A methionine on one of the target's helices is the landmark of this site, a greasy spot on a surface otherwise rich in glutamate, aspartate and arginine. The target is a DUF1330 domain-containing protein from Actinomycetes, and the binder is an antibody Fv. All structures and binding effects here are computed; none was measured.

Target sequence: MSAYVISEVRIRDESLAGQYMKLAAASIEKHGGRYVVRGAEPVVAEGDWDDDRRVVVVEFPDMKHLEDWYASSDYVEALKLRKDAVDRRLLFVHGVAPSNSER

Starting design: VH: QVQLVQSGAEVKKPGASVKVSCKAFGYISTNNKIHWVRQAPGQGLEWVGWIRLKSGKTRYAQKFQGRVTMTRDTSISTAYMELSRLRSDDTAVYYCARRNKRLGAALVSWGQGTMVTVSS VL: DIQMTQSPSSVSASVGDRVTIACQASQYLADFVNWYQQRPGKAPQLLIYKASILQSGVPSRFSGSGSGTDFTLTINSLQPEDFATYYCQQYLSRRRTFGGGTKLEIK

Predicted structure:
Amino acid sequence: MSAYVISEVRIRDESLAGQYMKLAAASIEKHGGRYVVRGAEPVVAEGDWDDDRRVVVVEFPDMKHLEDWYASSDYVEALKLRKDAVDRRLLFVHGVAPSNSER
Amino acid sequence: QVQLVQSGAEVKKPGASVKVSCKAFGYISTNNKIHWVRQAPGQGLEWVGWIRLKSGKTRYAQKFQGRVTMTRDTSISTAYMELSRLRSDDTAVYYCARRNKRLGAALVSWGQGTMVTVSS
Amino acid sequence: DIQMTQSPSSVSASVGDRVTIACQASQYLADFVNWYQQRPGKAPQLLIYKASILQSGVPSRFSGSGSGTDFTLTINSLQPEDFATYYCQQYLSRRRTFGGGTKLEIK
Repeated sequence: MSAYVISEVRIRDESLAGQYMKLAAASIEKHGGRYVVRGAEPVVAEGDWDDDRRVVVVEFPDMKHLEDWYASSDYVEALKLRKDAVDRRLLFVHGVAPSNSER
Repeated sequence: QVQLVQSGAEVKKPGASVKVSCKAFGYISTNNKIHWVRQAPGQGLEWVGWIRLKSGKTRYAQKFQGRVTMTRDTSISTAYMELSRLRSDDTAVYYCARRNKRLGAALVSWGQGTMVTVSS
Repeated sequence: DIQMTQSPSSVSASVGDRVTIACQASQYLADFVNWYQQRPGKAPQLLIYKASILQSGVPSRFSGSGSGTDFTLTINSLQPEDFATYYCQQYLSRRRTFGGGTKLEIK
């Protein structure tokens, strides 16, 4: 069952954000993740939303792959930059099984 | 289906200010942004800034901080860009454009442009 | 500010030719690049967004590629109406920047 990383992110430092994004993307790919949404500014239909924030969604094969990625040395290198690069809220959630998904 | 129509050409002296208007015809969401882009004669495109129609929040290119002010009047669907302390190198066509979030935040509906000439 | 270096600054080509325009960013952008076409005396128009996705109504002879710092716009089988100046633009930053432009002249 797929698992998802959901990030609501604001860039603090553009240069560091570029470096973080490069390292983060490489670590995600190595650990079987796939970007579903990559830094999109949402259309706000209801509720409050900070204009500066963007949305990232990454799909992993399951929660174990996601957690292994988050703890990996590859991603820990990206995390060294993250605090100064971006502000974020980071959530890990289970997906649902695909219904009627024979293929 | 949104059209942006800008105010007419302006001739100004150095040190003066200019205020260009951009009126939207057709539906435009108040969550949208209007961007301003200029182009000096024979030169490339230069981003000036944006204004969010609902809140009036702005972001300006660093080079224009302190000289540009963007405002809007939602009752008449109009955005404004004011540039102060004009110099001869501010001579350019000034465009307004609507951002579309679904298209990579691209600028998709452009006004016809407003020529601003700064000469002594 | 993020610099976008566009090359060549101009190119002359014949109808039917393949033309490639390059754009290099001063830092990693992922795919946060759009391409615009500007015909003489007209406002720019969107061609490609997210580096590679064609805007609706854009002919399939246009394509975009690249990720990171190096981006390419390609026109296959050049047509007379493709005479224009082409601009890349990064939108990773809230302070956007354009490339210097590439003027395409048809022989």

H: and L: mark the binder's heavy and light chains, and residues without a prefix belong to the target. Numbering runs sequentially along each chain and follows no antibody scheme. Each variant is built on the best design so far, called the reference, and compared with it.

## Variant 1: L:Tyr91 and L:Leu92

The variant with L:Tyr91→Phe and L:Leu92→Ile is predicted to bind far worse than the starting design. Both original CDR-L3 residues hydrogen-bond to Arg54 through their backbones, and L:Leu92 rests against Ile11 and the helix methionine, Met21. The variant cannot be placed reliably on the target, so there are no new contacts to examine, and this pair alone cannot tell us which change is responsible. Neither is kept.

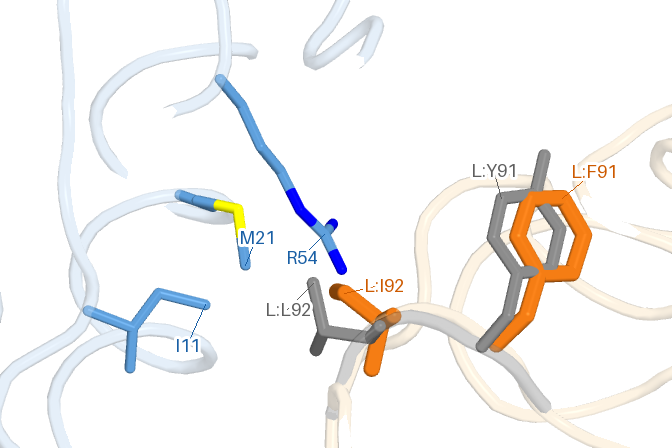
L:Leu92→Ile and L:Tyr91→Phe, with old side chains in gray, new ones in orange, and target Ile11, Met21 and Arg54 in blue. These views use one predicted model apiece and draw its polar contacts as dashes; the text counts only contacts that most of the models share.

## Variant 2: H:Lys101 and L:Leu92

With H:Lys101→Pro and L:Leu92→Phe, predicted binding is tighter than the reference's. L:Phe92 keeps leucine's contacts with Ile11, Met21 and Arg54 and also reaches Ala17 and Gly18. These small helix residues plausibly leave room for a flat ring. In CDR-H3, proline stays against Val43 but gives up lysine's contact with Glu41 and its hydrogen bond to the Pro42 backbone. The ring is the tempting explanation, although the changes are not tested separately. Both enter the reference.

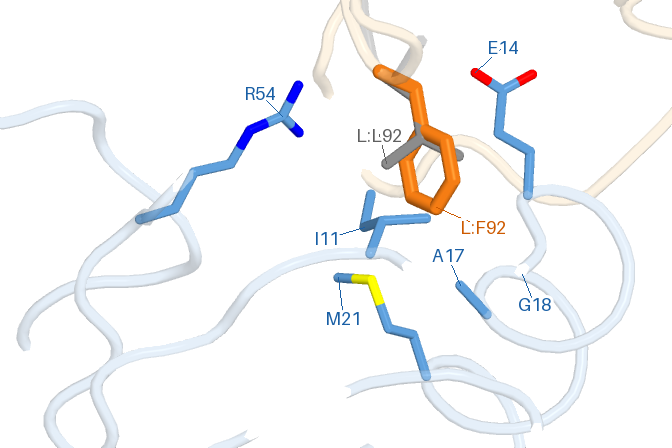
L:Leu92→Phe among Ile11, Ala17, Gly18, Met21 and Arg54.

## Variant 3: H:Lys54 and H:Lys57

For H:Lys54→Ser with H:Lys57→Tyr, we'd expect weaker binding. These CDR-H2 lysines form salt bridges with Asp48 and Asp52, respectively. Serine makes no lasting contact, and tyrosine lies against Asp51 instead. Removing positive charge beside an acidic loop probably explains the loss, though each lysine's share is unknown. Both lysines stay.

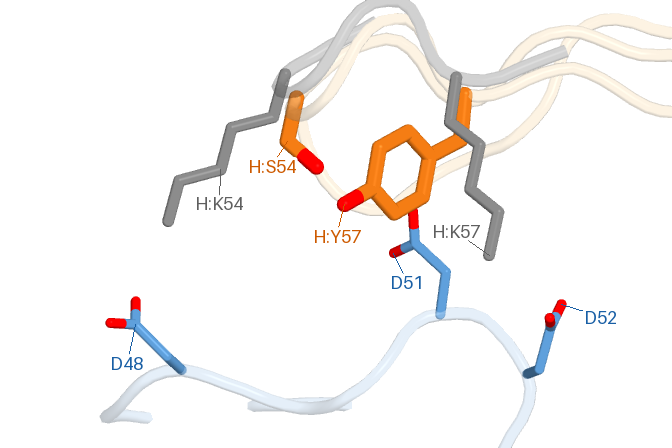
H:Lys57→Tyr and H:Lys54→Ser beside Asp48, Asp51 and Asp52.

## Variant 4: H:Arg102

Make the change H:Arg102→Leu, and the reference is matched in predicted binding. Either side chain leans on Val43, suggesting that arginine uses its hydrocarbon stem here more than its charge. H:Lys57 also picks up a contact with Asp51, without evident benefit. The change is not carried forward.

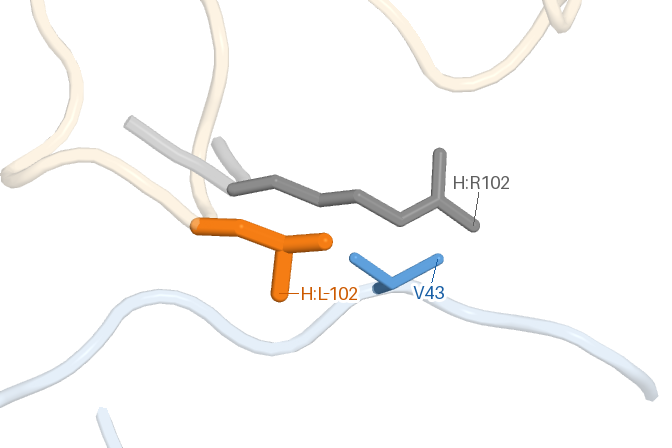
H:Arg102→Leu next to Val43.

## Variant 5: H:Arg102 and L:Tyr91

The variant with H:Arg102→Asp and L:Tyr91→Thr is predicted to bind about as well as the reference. Aspartate only grazes Val43, while L:Thr91 makes a backbone hydrogen bond to Arg54, which the tyrosine hardly reaches in this reference. Elsewhere, L:Phe32 loses contact with Arg38, and L:Arg96 approaches the likewise positive Arg54. These shifts may cancel or may all be minor. The reference stands.

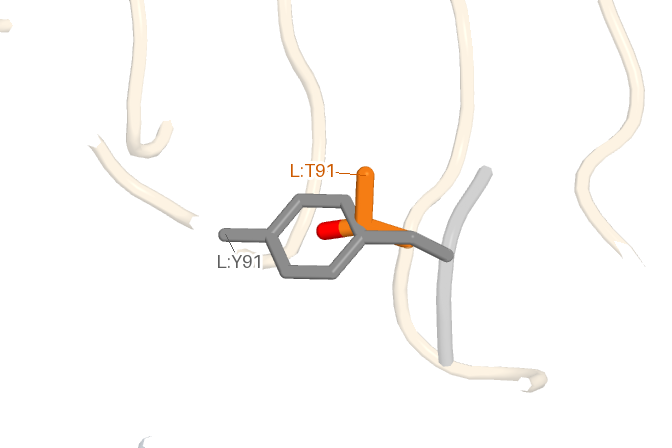
L:Tyr91→Thr, with no target residue near enough to draw.

## Variant 6: H:Arg59

H:Arg59→Asn leaves modelled binding on par with the reference. The arginine's salt bridge to Asp52 disappears, and asparagine finds no regular partner. That bridge seems dispensable, perhaps because H:Lys57 also pairs with Asp52. The reference keeps its arginine.

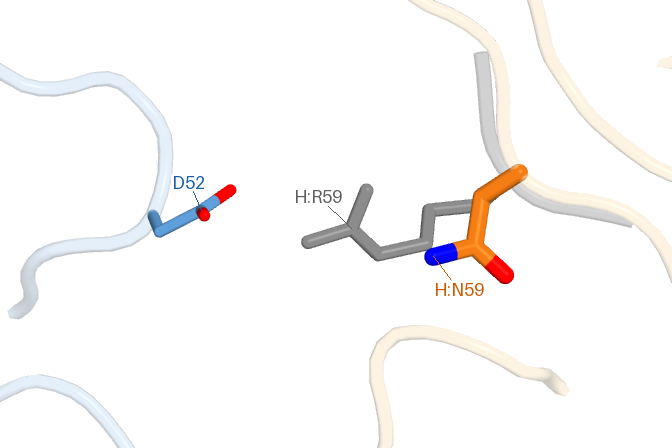
H:Arg59→Asn near Asp52.

## Variant 7: L:Phe92

For L:Phe92→Ile, we'd expect far weaker binding. Phenylalanine covers Ile11, Ala17, Gly18 and Met21, whereas isoleucine yields no trustworthy bound structure, as in variant 1. Since leucine is accommodated here, hydrophobicity alone does not seem sufficient. Isoleucine branches right beside the backbone, which may disturb the loop where it hydrogen-bonds to Arg54. Phenylalanine stays.

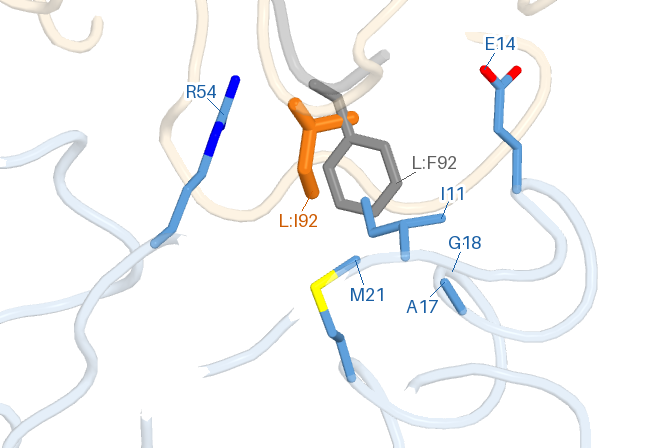
L:Phe92→Ile with Ile11, Ala17, Gly18, Met21 and Arg54.

## Variant 8: L:Ser93

If L:Ser93→Leu goes in, the reference is predicted to be the better binder by a wide margin. Serine sits against Glu14 and hydrogen-bonds to it, and with leucine no dependable binding arrangement emerges. A reasonable inference is that this spot needs a small hydrogen-bond donor, since leucine both adds bulk and removes the hydroxyl. The change is dropped.

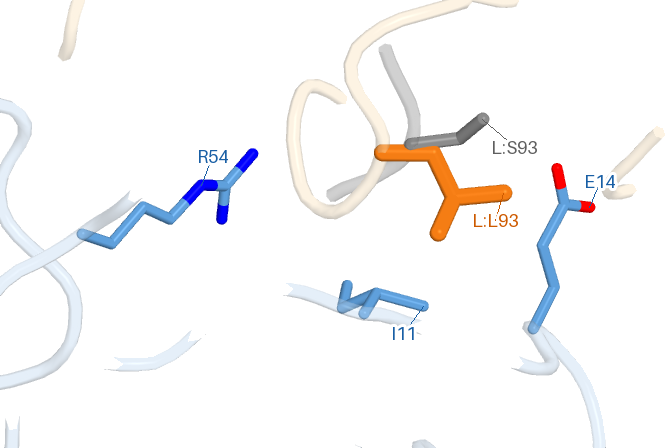
L:Ser93→Leu with Ile11, Glu14 and Arg54.

## Variant 9: H:Pro101

The H:Pro101→Asn variant is computed to bind about as well as the reference. It trades proline's contact with Val43 for a hydrogen bond to the Glu41 backbone. H:Arg102 also leaves Val43, while H:Lys57 meets Asp51. Apparently either a polar or a nonpolar contact serves at this position. Proline is retained.

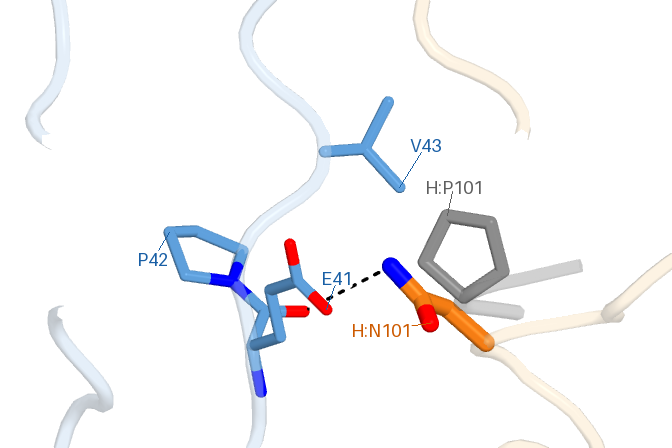
H:Pro101→Asn alongside Glu41, Pro42 and Val43.

## Variant 10: L:Ile53

With L:Ile53→Thr, predicted affinity is level with the reference's. Neither residue at this CDR-L2 position touches the target consistently, which probably explains why the added polarity matters so little. The reference is unchanged.

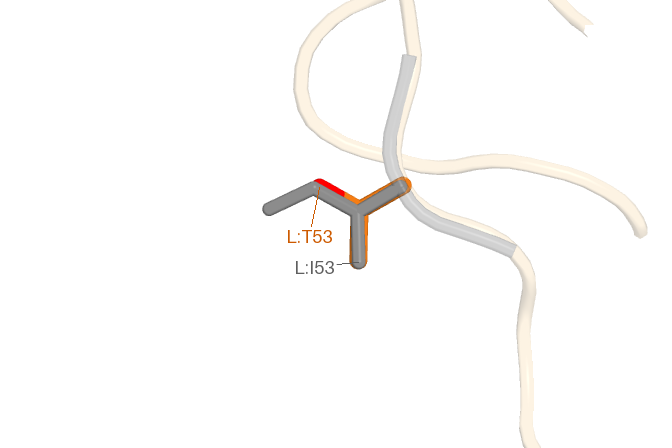
L:Ile53→Thr, with no target residue close enough to show.

## Variant 11: H:Arg99

For H:Arg99→His, we'd expect stronger binding. This CDR-H3 position exchanges a salt bridge with Glu41 for a hydrogen bond to the same residue, and H:Pro101 now settles against Glu41 too. The compact ring may let the loop fit more closely while still giving the carboxylate a partner. This becomes the reference.

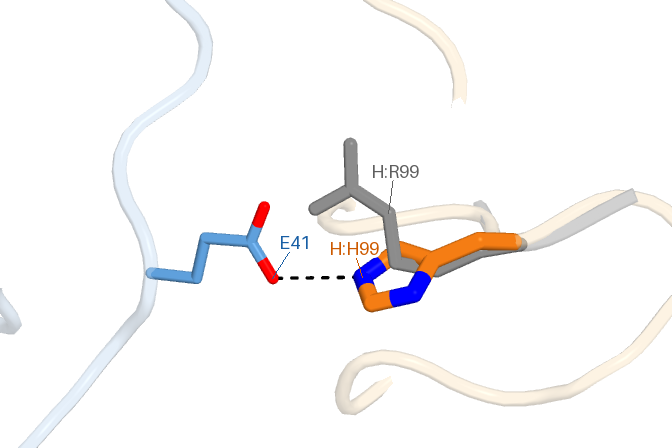
H:Arg99→His facing Glu41.

## Variant 12: L:Arg94

Introduce L:Arg94→Gln, and the reference is outperformed in predicted binding. The CDR-L3 arginine forms a salt bridge with Asp52 but also lies near Arg10. Neutral glutamine stays against Asp52, and relief from repulsion by Arg10 plausibly outweighs the lost bridge. Across the interface, H:Asn31 gains contact with Val44 and H:Lys54 pairs with Asp48. The change is carried forward.

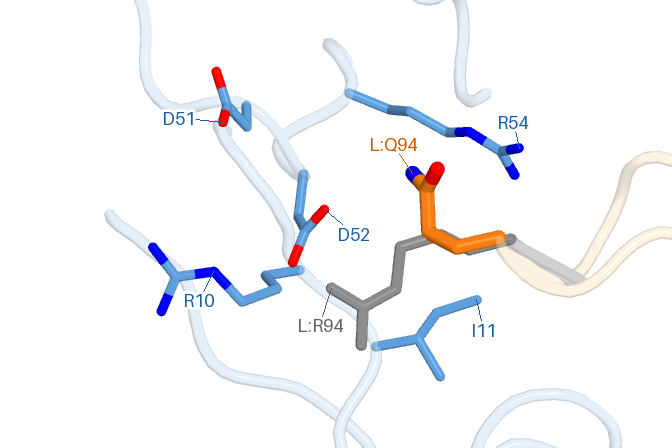
L:Arg94→Gln with Arg10, Asp51, Asp52 and Arg54.

## Variant 13: L:Gln27 and L:Ser93

The variant with L:Gln27→Arg and L:Ser93→Asp is predicted to bind far worse. In CDR-L1, arginine lies along Glu14 and Ser15 but lacks glutamine's hydrogen bond to the Glu14 backbone. Aspartate still touches Glu14, yet replaces serine's hydrogen bond with a like charge. New contacts from L:Ile2 to Glu14 and from L:Gln94 to the Asp52 backbone do not compensate. Variant 8 makes L:Asp93 the stronger suspect, without clearing the arginine. Both are discarded.

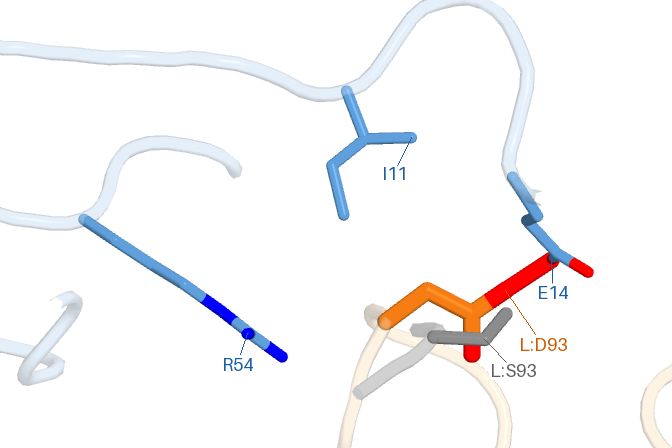
L:Ser93→Asp with Ile11, Glu14 and Arg54.

## Variant 14: H:Lys33 and H:Ala105

H:Lys33→Arg with H:Ala105→Tyr gives much looser modelled binding. The original residues, in CDR-H1 and CDR-H3, only brush the target. Arginine adds a salt bridge to Glu41 and a hydrogen bond to the Asp51 backbone, while tyrosine presses against Ala40 and Glu41 and bonds to their backbones.

However, H:His99 and H:Pro101 lose their snug fit against Glu41, and L:Arg96 moves near Arg54. The larger side chains may be gaining their contacts by displacing more useful ones. Neither is kept.

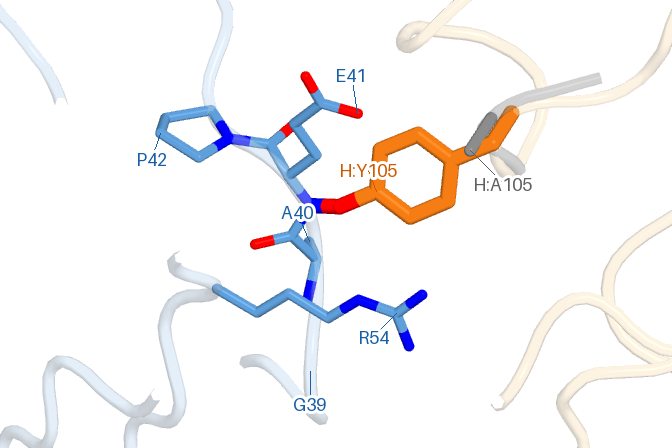
H:Ala105→Tyr beside Gly39, Ala40, Glu41 and Pro42.

## Variant 15: L:Tyr28 and L:Phe32

For L:Tyr28→Trp with L:Phe32→Tyr, both in CDR-L1, we'd expect weaker binding. Tryptophan still covers Gly18, Met21 and Lys22 but loses the hydrogen bond to Arg38. L:Tyr32 bonds to the Arg38 backbone, giving up phenylalanine's contacts with Met21 and Gly39. Either loss could account for the result, and the reference stands.

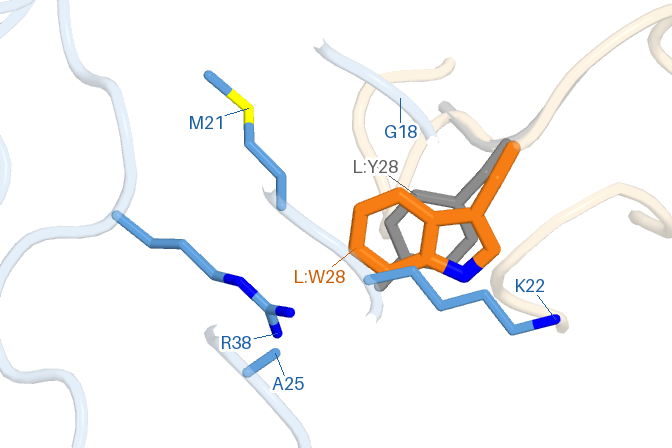
L:Tyr28→Trp with Gly18, Met21, Lys22 and Arg38.

## Variant 16: L:Phe92

If L:Phe92→Arg goes in, the reference is by far the better predicted binder. Arginine keeps the Met21 contact and the backbone bond to Arg54, and engages both the charge and the backbone of Glu14, but it leaves Ile11, Ala17 and Gly18. Meanwhile, L:Gln27 and L:Ser93 each lose an interaction with Glu14, H:Asn31 leaves Val44, and L:Arg96 nears Arg54. The new salt bridge seems a poor trade for uncovering the nonpolar patch and unsettling its neighbors. Phenylalanine remains.

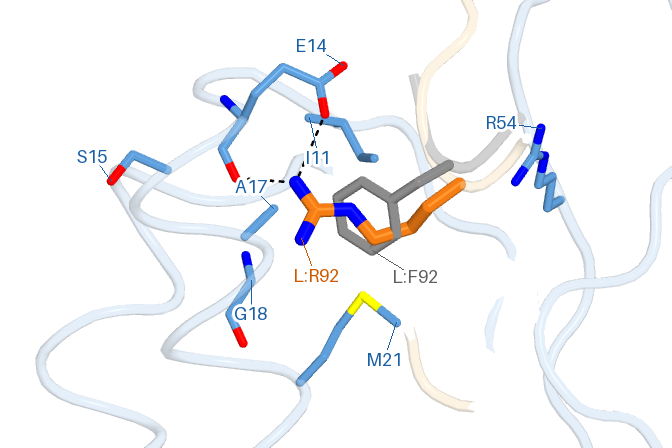
L:Phe92→Arg among Ile11, Glu14, Ala17, Gly18, Met21 and Arg54.

## Variant 17: H:His99 and L:Asp31

The variant with H:His99→Gln and L:Asp31→Glu is predicted to bind worse. Glutamine preserves the hydrogen bond to Glu41 but not the ring's close fit against it. In CDR-L1, glutamate reaches Arg38 for a salt bridge where aspartate has no stable contact, and L:Arg96 again approaches Arg54. Losing the ring may be the larger effect, but the pairing leaves that open. Neither change is adopted.

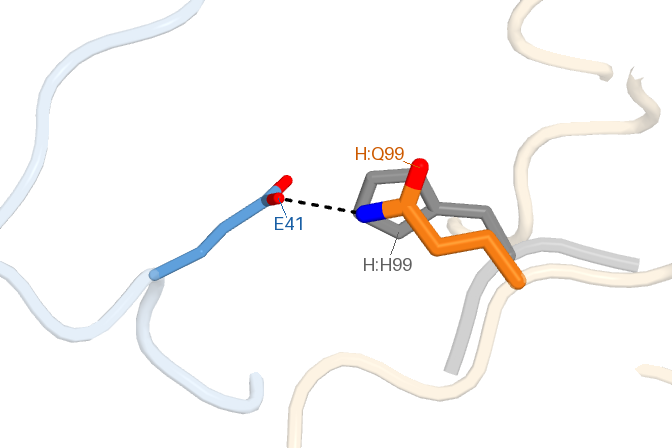
H:His99→Gln next to Glu41.

## Variant 18: H:Arg102

With H:Arg102→Met, predicted binding is on par with the reference. Methionine rests on Val43 as arginine does, and H:Asn31 slips away from Val44 at no clear cost. Together with the leucine and aspartate variants, this suggests a permissive position. The arginine stays.

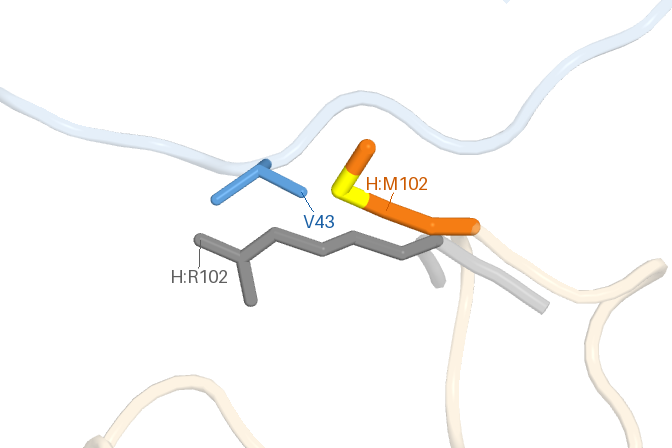
H:Arg102→Met beside Val43.

## What the predictions favor

The best design is variant 12, which carries H:Arg99→His, H:Lys101→Pro, L:Leu92→Phe and L:Arg94→Gln. It is predicted to bind far better than the starting design, and its interface is modelled with confidence.

Final design: VH: QVQLVQSGAEVKKPGASVKVSCKAFGYISTNNKIHWVRQAPGQGLEWVGWIRLKSGKTRYAQKFQGRVTMTRDTSISTAYMELSRLRSDDTAVYYCARHNPRLGAALVSWGQGTMVTVSS VL: DIQMTQSPSSVSASVGDRVTIACQASQYLADFVNWYQQRPGKAPQLLIYKASILQSGVPSRFSGSGSGTDFTLTINSLQPEDFATYYCQQYFSQRRTFGGGTKLEIK

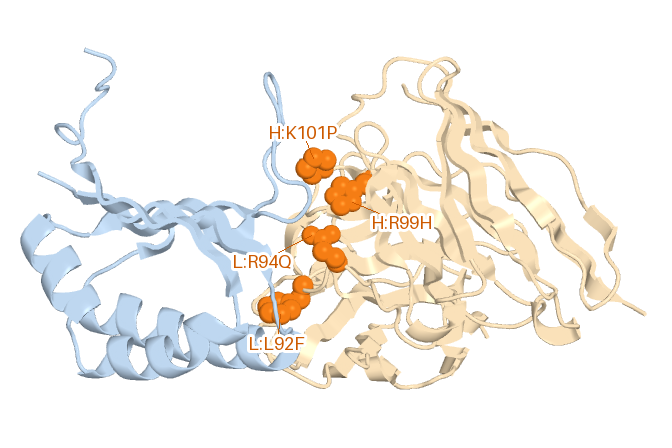
The whole final complex, with the target in pale blue, the binder in pale orange, and side chains that differ from the start as orange spheres.

The predictions are most demanding at CDR-L3. They favor a flat, nonpolar ring at L:92, lying over Ile11, Ala17, Gly18 and Met21 with its backbone bonded to Arg54. Beside it, they prefer a small hydroxyl-bearing residue at L:93 for Glu14, and neutral glutamine over arginine at L:94, near Arg10. In the heavy chain, Glu41 is best served by histidine at H:99, which combines a hydrogen bond with a close fit.

Paired changes give less direct support for keeping L:Tyr28 and L:Phe32 around Met21, and H:Lys54 and H:Lys57 opposite the acidic loop. H:59, H:101, H:102 and L:53 look tolerant of the replacements tried.

The things to avoid are β-branching or positive charge at L:92, bulk and probably negative charge at L:93, and enlarging H:33 and H:105 together. Although this surface is highly charged, the predictions do not reward an extra salt bridge that comes at the expense of the fit around Met21, Glu14 or Glu41.